The starting design is an 85-residue minibinder that lays two helices against L-rhamnose mutarotase from Microbacteriaceae.

Target sequence: MGTGGQRVCFQVRVRPELLDEYRRAHEAVWPAMLREIEASGRRNYTLFLAEDGLLIGYYEADSPEASARYLAESAVAAEWEAAMGRFFLSVDGRADQDAPHLNEVFNLADQLATSSPTTAEHSAHIVGISAT

Starting design: SYAGLTPKEREEELADLYERLGFFEDYLGMLQAGLAELQEQLAAVPPGSPEAAELEERIARVQRYIAVIQKFIREVQAAIAEVKA

Structure prediction before any mutation:
Amino acid sequence: MGTGGQRVCFQVRVRPELLDEYRRAHEAVWPAMLREIEASGRRNYTLFLAEDGLLIGYYEADSPEASARYLAESAVAAEWEAAMGRFFLSVDGRADQDAPHLNEVFNLADQLATSSPTTAEHSAHIVGISAT
Amino acid sequence: SYAGLTPKEREEELADLYERLGFFEDYLGMLQAGLAELQEQLAAVPPGSPEAAELEERIARVQRYIAVIQKFIREVQAAIAEVKA
């Protein structure tokens, strides 16, 4: 697992009456847009859509700030976001720039990495081998 | 170039362009309605207040997005005209 990135989670609301159309729009995202996402440094970029229209986005990046700036300046991303904008509720602008972020409250790998190796060394003393 | 398209390829390209145009026009309408709402909110707060400054920044951002989408609409309309020629 990579240790050199930050985890990002964001949310937005998709209009409930357009959920099926939103899903269809993502069956074959424009190849140029896929390349721009990759070039922006986003790894494991995944969108999850709930039945009530809650959309959760997740990605990992070495610098989420630099990634967002790359996409803000990308003509391809601007066009894609303009095509997607009709699907969202209550958005002042672009979902990829203006969607609220969620705070991370737990990560397994981080907590495993902070475990002390010394603690593991202290736990396995077996005393008293039977004489004979 | 669109000049080498078969009749079926031309129909498929037009359908794609009209779908994009529809998506862009829907988004433009949403942005314009949002802009009008922000302008009403700005008129209801004291000039020069922190609230007014925040609303002015949001308005400027929406106006930039509107300009971008209007450019995309013109480009799609030009592409449609080219395919039909």

Every structure and effect described here is computed by a predictive model, and none is measured.

The binder covers a target helix and the loop that follows it. Binder residues Phe23, Phe24, Tyr27, Met30, Ile69 and Phe72 rest along the helix, an alanine-rich surface running from target Ala78 to Arg86. Binder Arg20 and Asp26 add salt bridges to target Glu79 and Arg86, respectively. At the loop, binder Arg58 and Val62 meet target Asp92, while binder Arg61 and Tyr65 reach target Asp98. Each step mutates the best binder so far, called the template.

## Step 1: F24H and L31F

With F24H and L31F, predicted binding goes down. Binder Phe24 lies against target Glu79, Ala82 and Ala83, while binder Leu31 only grazes target Asp92. The variant cannot be placed reliably, so its contacts are unknown. A polar histidine may suit the alanine patch poorly, or the larger phenylalanine may crowd its neighbours, but the two effects cannot be separated.

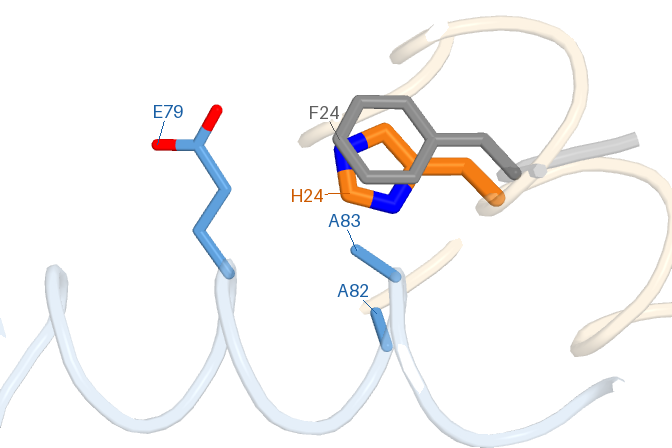
F24H beside target Glu79, Ala82 and Ala83, with the old side chain gray, the new one orange and target residues blue. Throughout, dashed lines are the polar contacts of just the one model drawn; a bond that most other predictions lack is treated as absent in the text.

## Step 2: R61Y

After R61Y, the modelled affinity for the target is lower. Arg61, on the binder's second helix, forms a salt bridge with target Asp98. No dependable pose emerges for the variant, but a neutral tyrosine cannot supply that charge pairing, which is the likely cost.

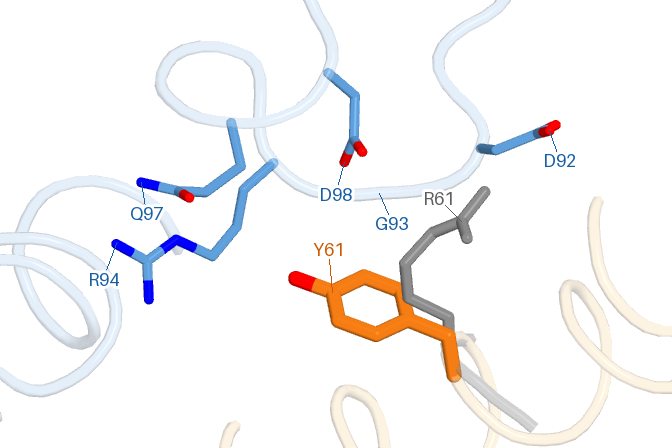
R61Y laid onto the template's pose, near target Asp92, Gln97 and Asp98.

## Step 3: F23Y and L31T

The binder bearing F23Y and L31T is predicted to underperform the template. Binder Phe23 contacts target Ala83 and Arg86, and binder Leu31 sits at the fringe of target Asp92. Both mutations add polarity to the first helix. With the variant's placement uncertain, neither can be singled out as the cause.

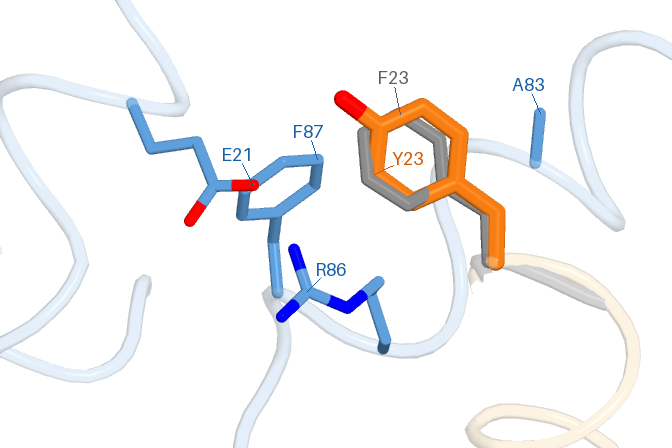
F23Y laid onto the template's pose, near target Ala83, Arg86 and Phe87.

## Step 4: G4N and G34R

Against the target, the form with G4N and G34R performs better than the template in the prediction. Neither binder glycine has a lasting target contact, nor does the new Asn4 in its loop. Arg34, on the first helix, forms a salt bridge with target Asp92. Binder Tyr27 also settles against target Gly93, and binder Arg58 against Asp92.

A second positive charge at this aspartate is the plausible explanation, although replacing glycine may also steady the helix, and G4N could contribute. Both mutations enter the template.

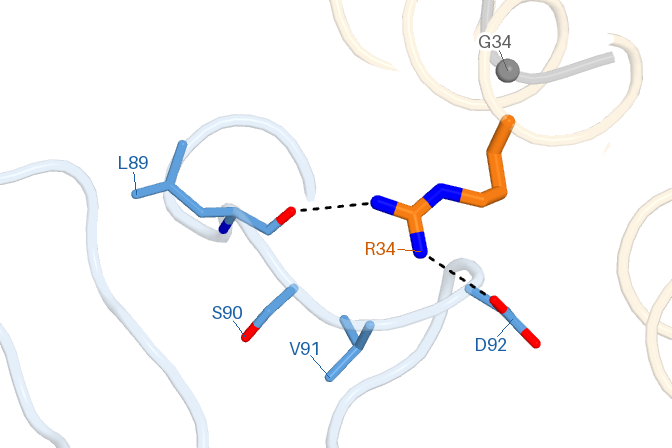
G34R with target Leu89, Ser90, Val91 and Asp92.

## Step 5: E19A

Per the model, binding after E19A moves downward. Glu19, on the binder's first helix, makes no persistent contact with the target, and the alanine variant has no trustworthy pose. The contacts do not explain this loss.

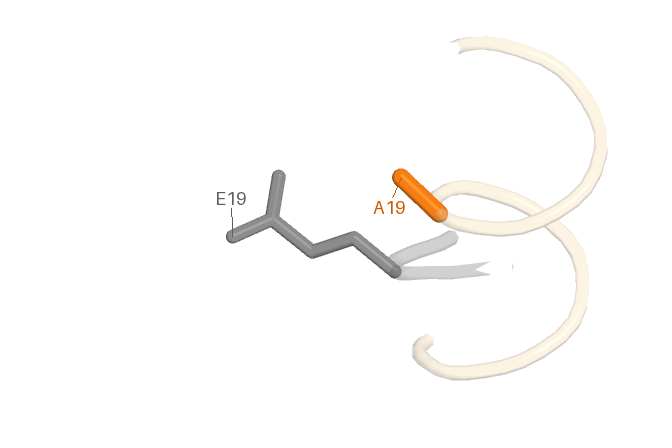
E19A, with no target residue close enough to be drawn.

## Step 6: Y65L

With Y65L, computed binding drops sharply. Tyr65, on the binder's second helix, lies across target Gly93, Arg94 and Asp98 and hydrogen-bonds to Asp98. The leucine variant finds no clear position. Leucine offers neither a flat ring to lay on the loop nor a hydroxyl, and either absence could matter.

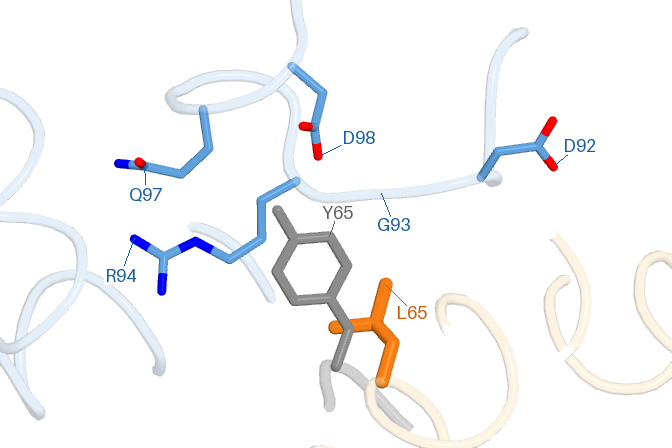
Y65L facing target Gly93, Arg94 and Asp98.

## Step 7: Y27F and E57K

After Y27F and E57K, the expected affinity is about the same, and neither mutation is kept. Binder Phe27 preserves the tyrosine's contacts with target Ala82, Gly85 and Gly93 but gives up its hydrogen bond to the Gly93 backbone. Binder position 57 has no steady contact in either form.

Elsewhere, binder Phe24 leaves target Ala83, and binder Asp26 loses its salt bridge to target Arg86. The hydrogen bond looks dispensable, though the paired mutations could be offsetting each other.

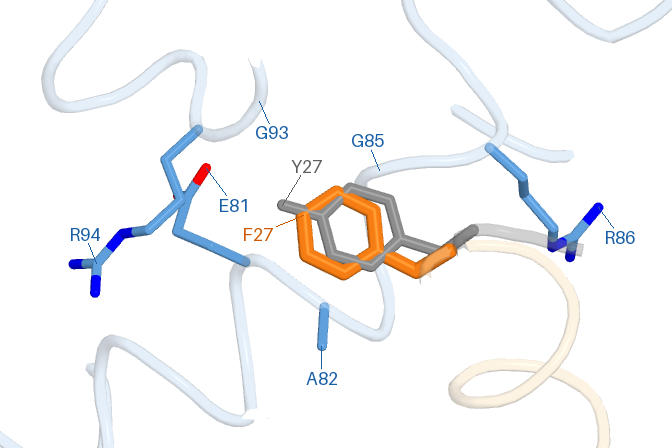
Y27F among target Ala82, Gly85, Arg86 and Gly93.

## Step 8: L38H

The binder bearing L38H falls far short of the template in predicted binding. Leu38, on the first helix, only brushes target Asp92, and the variant's pose is unresolved. So slight a contact hardly accounts for the loss. The leucine may instead help hold the binder's helices together.

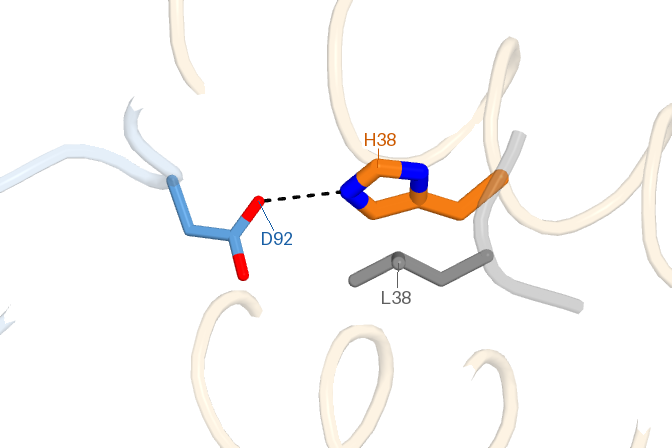
L38H next to target Asp92.

## Step 9: V62H

Against the target, the V62H form is computed to perform far worse than the template. Val62, on the binder's second helix, sits directly against target Asp92. The model cannot settle on a placement with histidine, whose larger, polar ring may not fit this close to the loop.

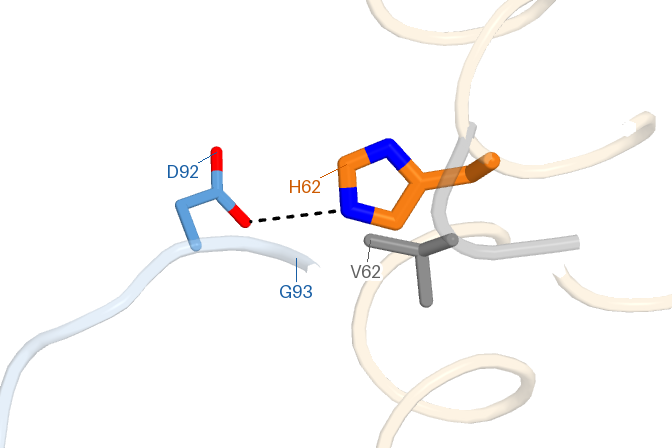
V62H beside target Asp92 and Gly93.

## Step 10: I69H

Per the model, binding after I69H moves steeply downward. In the current template, binder Ile69 makes only glancing contact with target Ala82, and the variant yields no reliable complex. One possibility is that isoleucine supports the surrounding hydrophobic side chains in a way that histidine cannot.

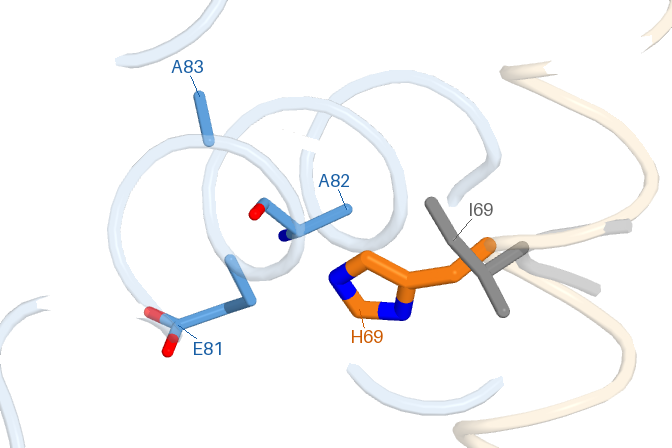
I69H laid onto the template's pose, near target Glu81, Ala82 and Ala83.

## Step 11: Y65F

What Y65F does to predicted binding is cut it severely. Phenylalanine retains the ring that binder Tyr65 lays on target Gly93, Arg94 and Asp98, yet the variant has no convincing pose. Only the hydroxyl is removed, which points to its hydrogen bond with Asp98 as an important anchor.

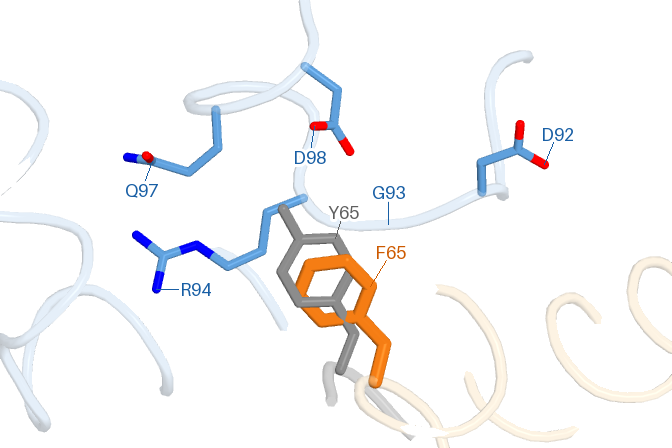
Y65F alongside target Gly93, Arg94 and Asp98.

## Step 12: F72V

After F72V, the computed affinity is lower. Phe72, on the binder's second helix, spans target Ala78, Glu79 and Ala82, whereas valine touches Ala75 and Glu79. Binder Tyr65 picks up target Gln97, but binder Phe23 and Asp26 lose their interactions with target Arg86, and binder Phe24 loses target Ala83. The smaller side chain seems to cover the alanine patch less well and let the binder shift.

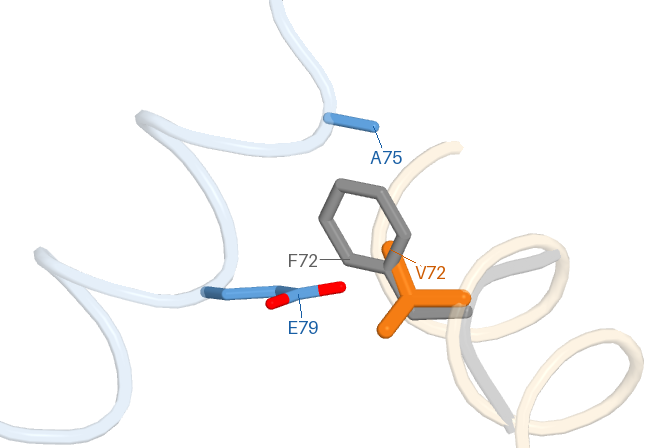
F72V near target Ala75 and Glu79, with the old binder laid onto the new pose.

## Step 13: Y65D

The binder bearing Y65D is predicted to underperform the template by a wide margin. Its contacts cannot be assigned with confidence. Aspartate lacks the ring that covers target Gly93 and Arg94, and it would replace a hydrogen-bond donor with a negative charge near target Asp98, probably adding repulsion to lost packing.

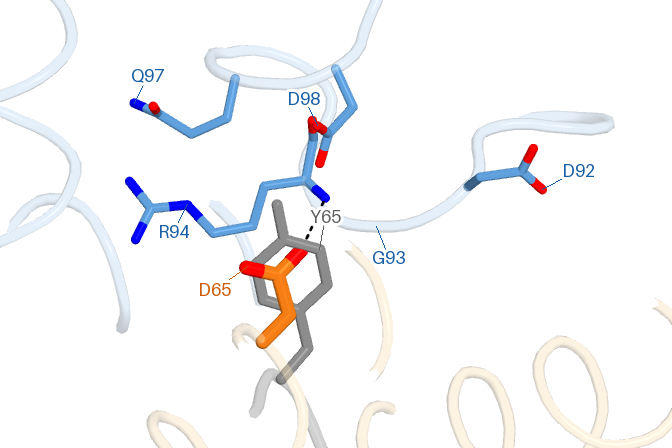
Y65D opposite target Asp92, Gly93, Arg94 and Asp98.

## Step 14: F24Y

In the model, the F24Y form performs on a par with the template, which stays unchanged. Binder Phe24 touches target Glu79, Ala82 and Ala83, and tyrosine keeps only Ala82. Target Glu79 also loses its salt bridge with binder Arg20 and ends up near the like charge of binder Glu75. These changes look unfavorable, so the contacts alone do not account for the even result.

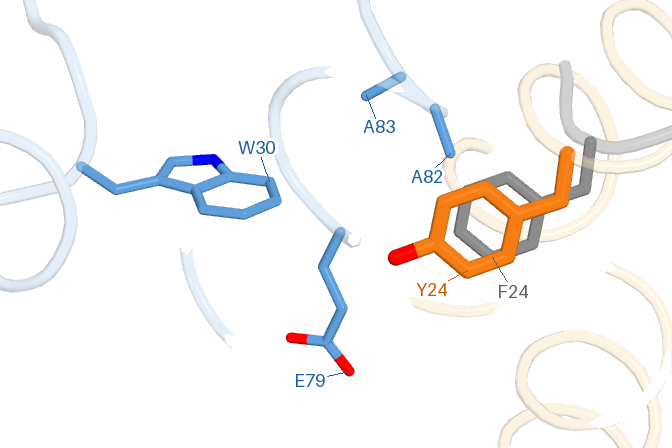
F24Y with target Trp30, Glu79, Ala82 and Ala83.

## Step 15: F23T

Per the model, binding after F23T moves strongly upward, and the mutation joins the template. On the binder's first helix, Phe23 leans on target Arg86, whereas threonine sits against target Ala83. Binder Phe72 gains target Ala75, while binder Phe24 loses Ala83 and binder Asp26 loses its salt bridge to Arg86.

A smaller side chain may let the binder seat more comfortably along the target helix, though the contacts do not fully explain so large a gain.

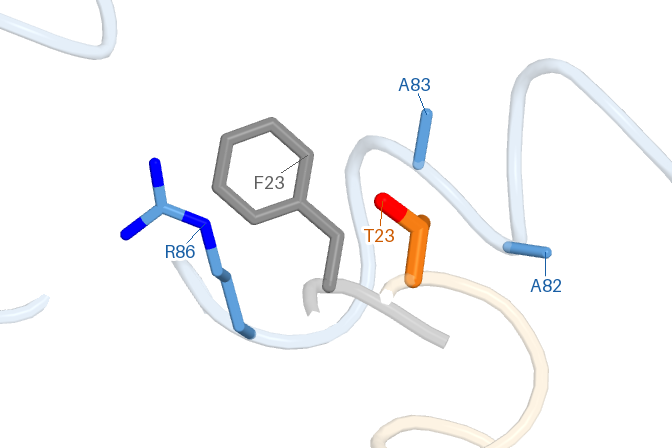
F23T beside target Ala82, Ala83 and Arg86.

## Step 16: Y27F

With Y27F alone, predicted binding goes up, and the mutation is carried forward. The binder's ring still rests on target Ala82, Gly85 and Gly93, without the hydrogen bond to the Gly93 backbone. That bond may not repay the cost of stripping water from the hydroxyl. The even result in step 7 involves both E57K and a template with Phe23, and either could explain the difference.

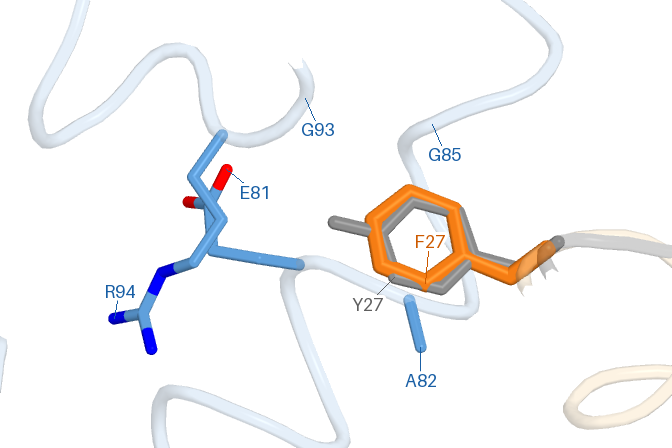
Y27F against target Ala82, Gly85 and Gly93.

## Step 17: V62K

After V62K, the modelled affinity is far lower. Where binder Val62 simply rests on target Asp92, lysine adds a salt bridge, a hydrogen bond to its backbone and contact with target Gly93. Binder Tyr65 gains target Gln97. However, binder Phe27 trades Gly93 for target Arg94, and binder Met30 comes away from target Gly85 and Arg86.

As with histidine, the likely trouble is size. The new polar bonds appear to come at the expense of the packing around them.

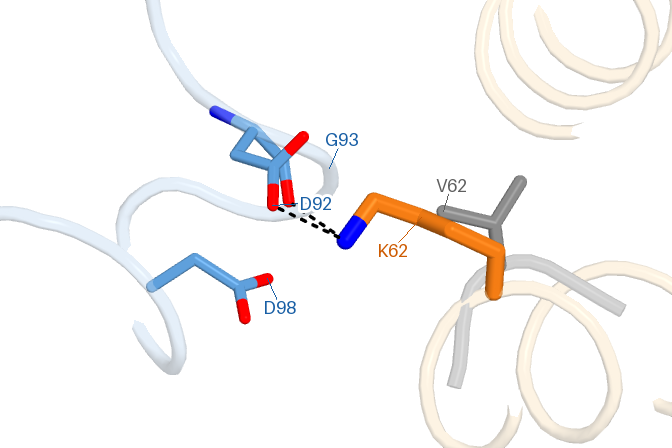
V62K near target Asp92, Gly93 and Asp98.

## Step 18: V68A

The binder bearing V68A is expected to bind far less well than the template. Val68, on the second helix, just reaches target Ala78, and alanine makes no lasting contact. That small difference leaves the size of the drop unexplained, although valine may brace neighbouring side chains.

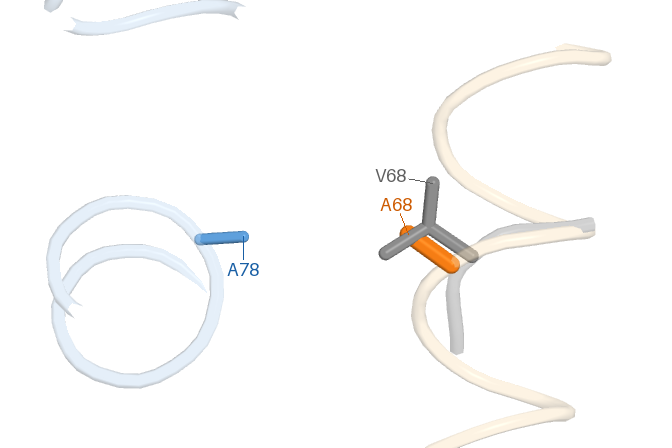
V68A beside target Ala78.

## The resulting design

The best design is the template from step 16, carrying G4N, F23T, Y27F and G34R. Its predicted binding is far better than that of the starting design, and its interface is modelled with confidence.

Final design: SYANLTPKEREEELADLYERLGTFEDFLGMLQARLAELQEQLAAVPPGSPEAAELEERIARVQRYIAVIQKFIREVQAAIAEVKA

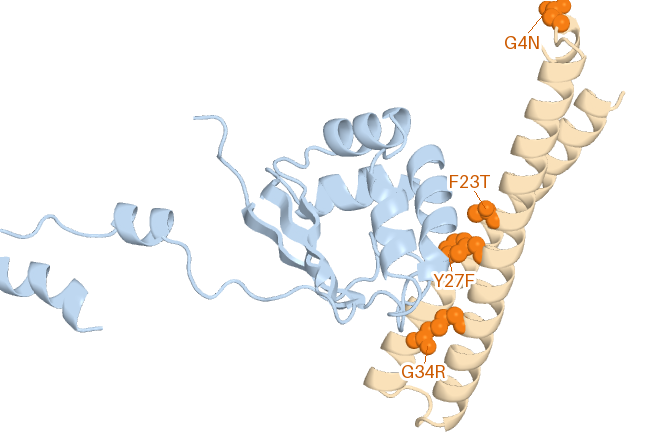
The whole final complex, with the target pale blue, the binder pale orange and the side chains changed by G4N, F23T, Y27F and G34R as orange spheres.

## What this target wants

Along the target helix, the predictions favor broad hydrophobic side chains over the small alanines and glycine. Binder Phe24, Phe27, Met30 and Phe72 provide this cover, with Arg20 pairing with target Glu79. Binder position 23 does much better with a compact threonine than with phenylalanine. Position 24 tolerates tyrosine, position 27 prefers phenylalanine in the Thr23 design, and position 72 suffers when shrunk to valine.

At the acidic loop, the predictions favor binder Arg34 and Arg58 around target Asp92, and binder Arg61 and Tyr65 at target Asp98. Tyr65 appears to need its hydroxyl, since even phenylalanine fares far worse. Binder position 62 is best left as valine, avoiding larger polar residues even when they offer a salt bridge.

The predictions also favor keeping binder Glu19, Leu38, Val68 and Ile69, despite their slight or absent target contacts. Avoid histidine at 38 or 69 and alanine at 19 or 68, and do not assume that a position is free to change because it makes little contact.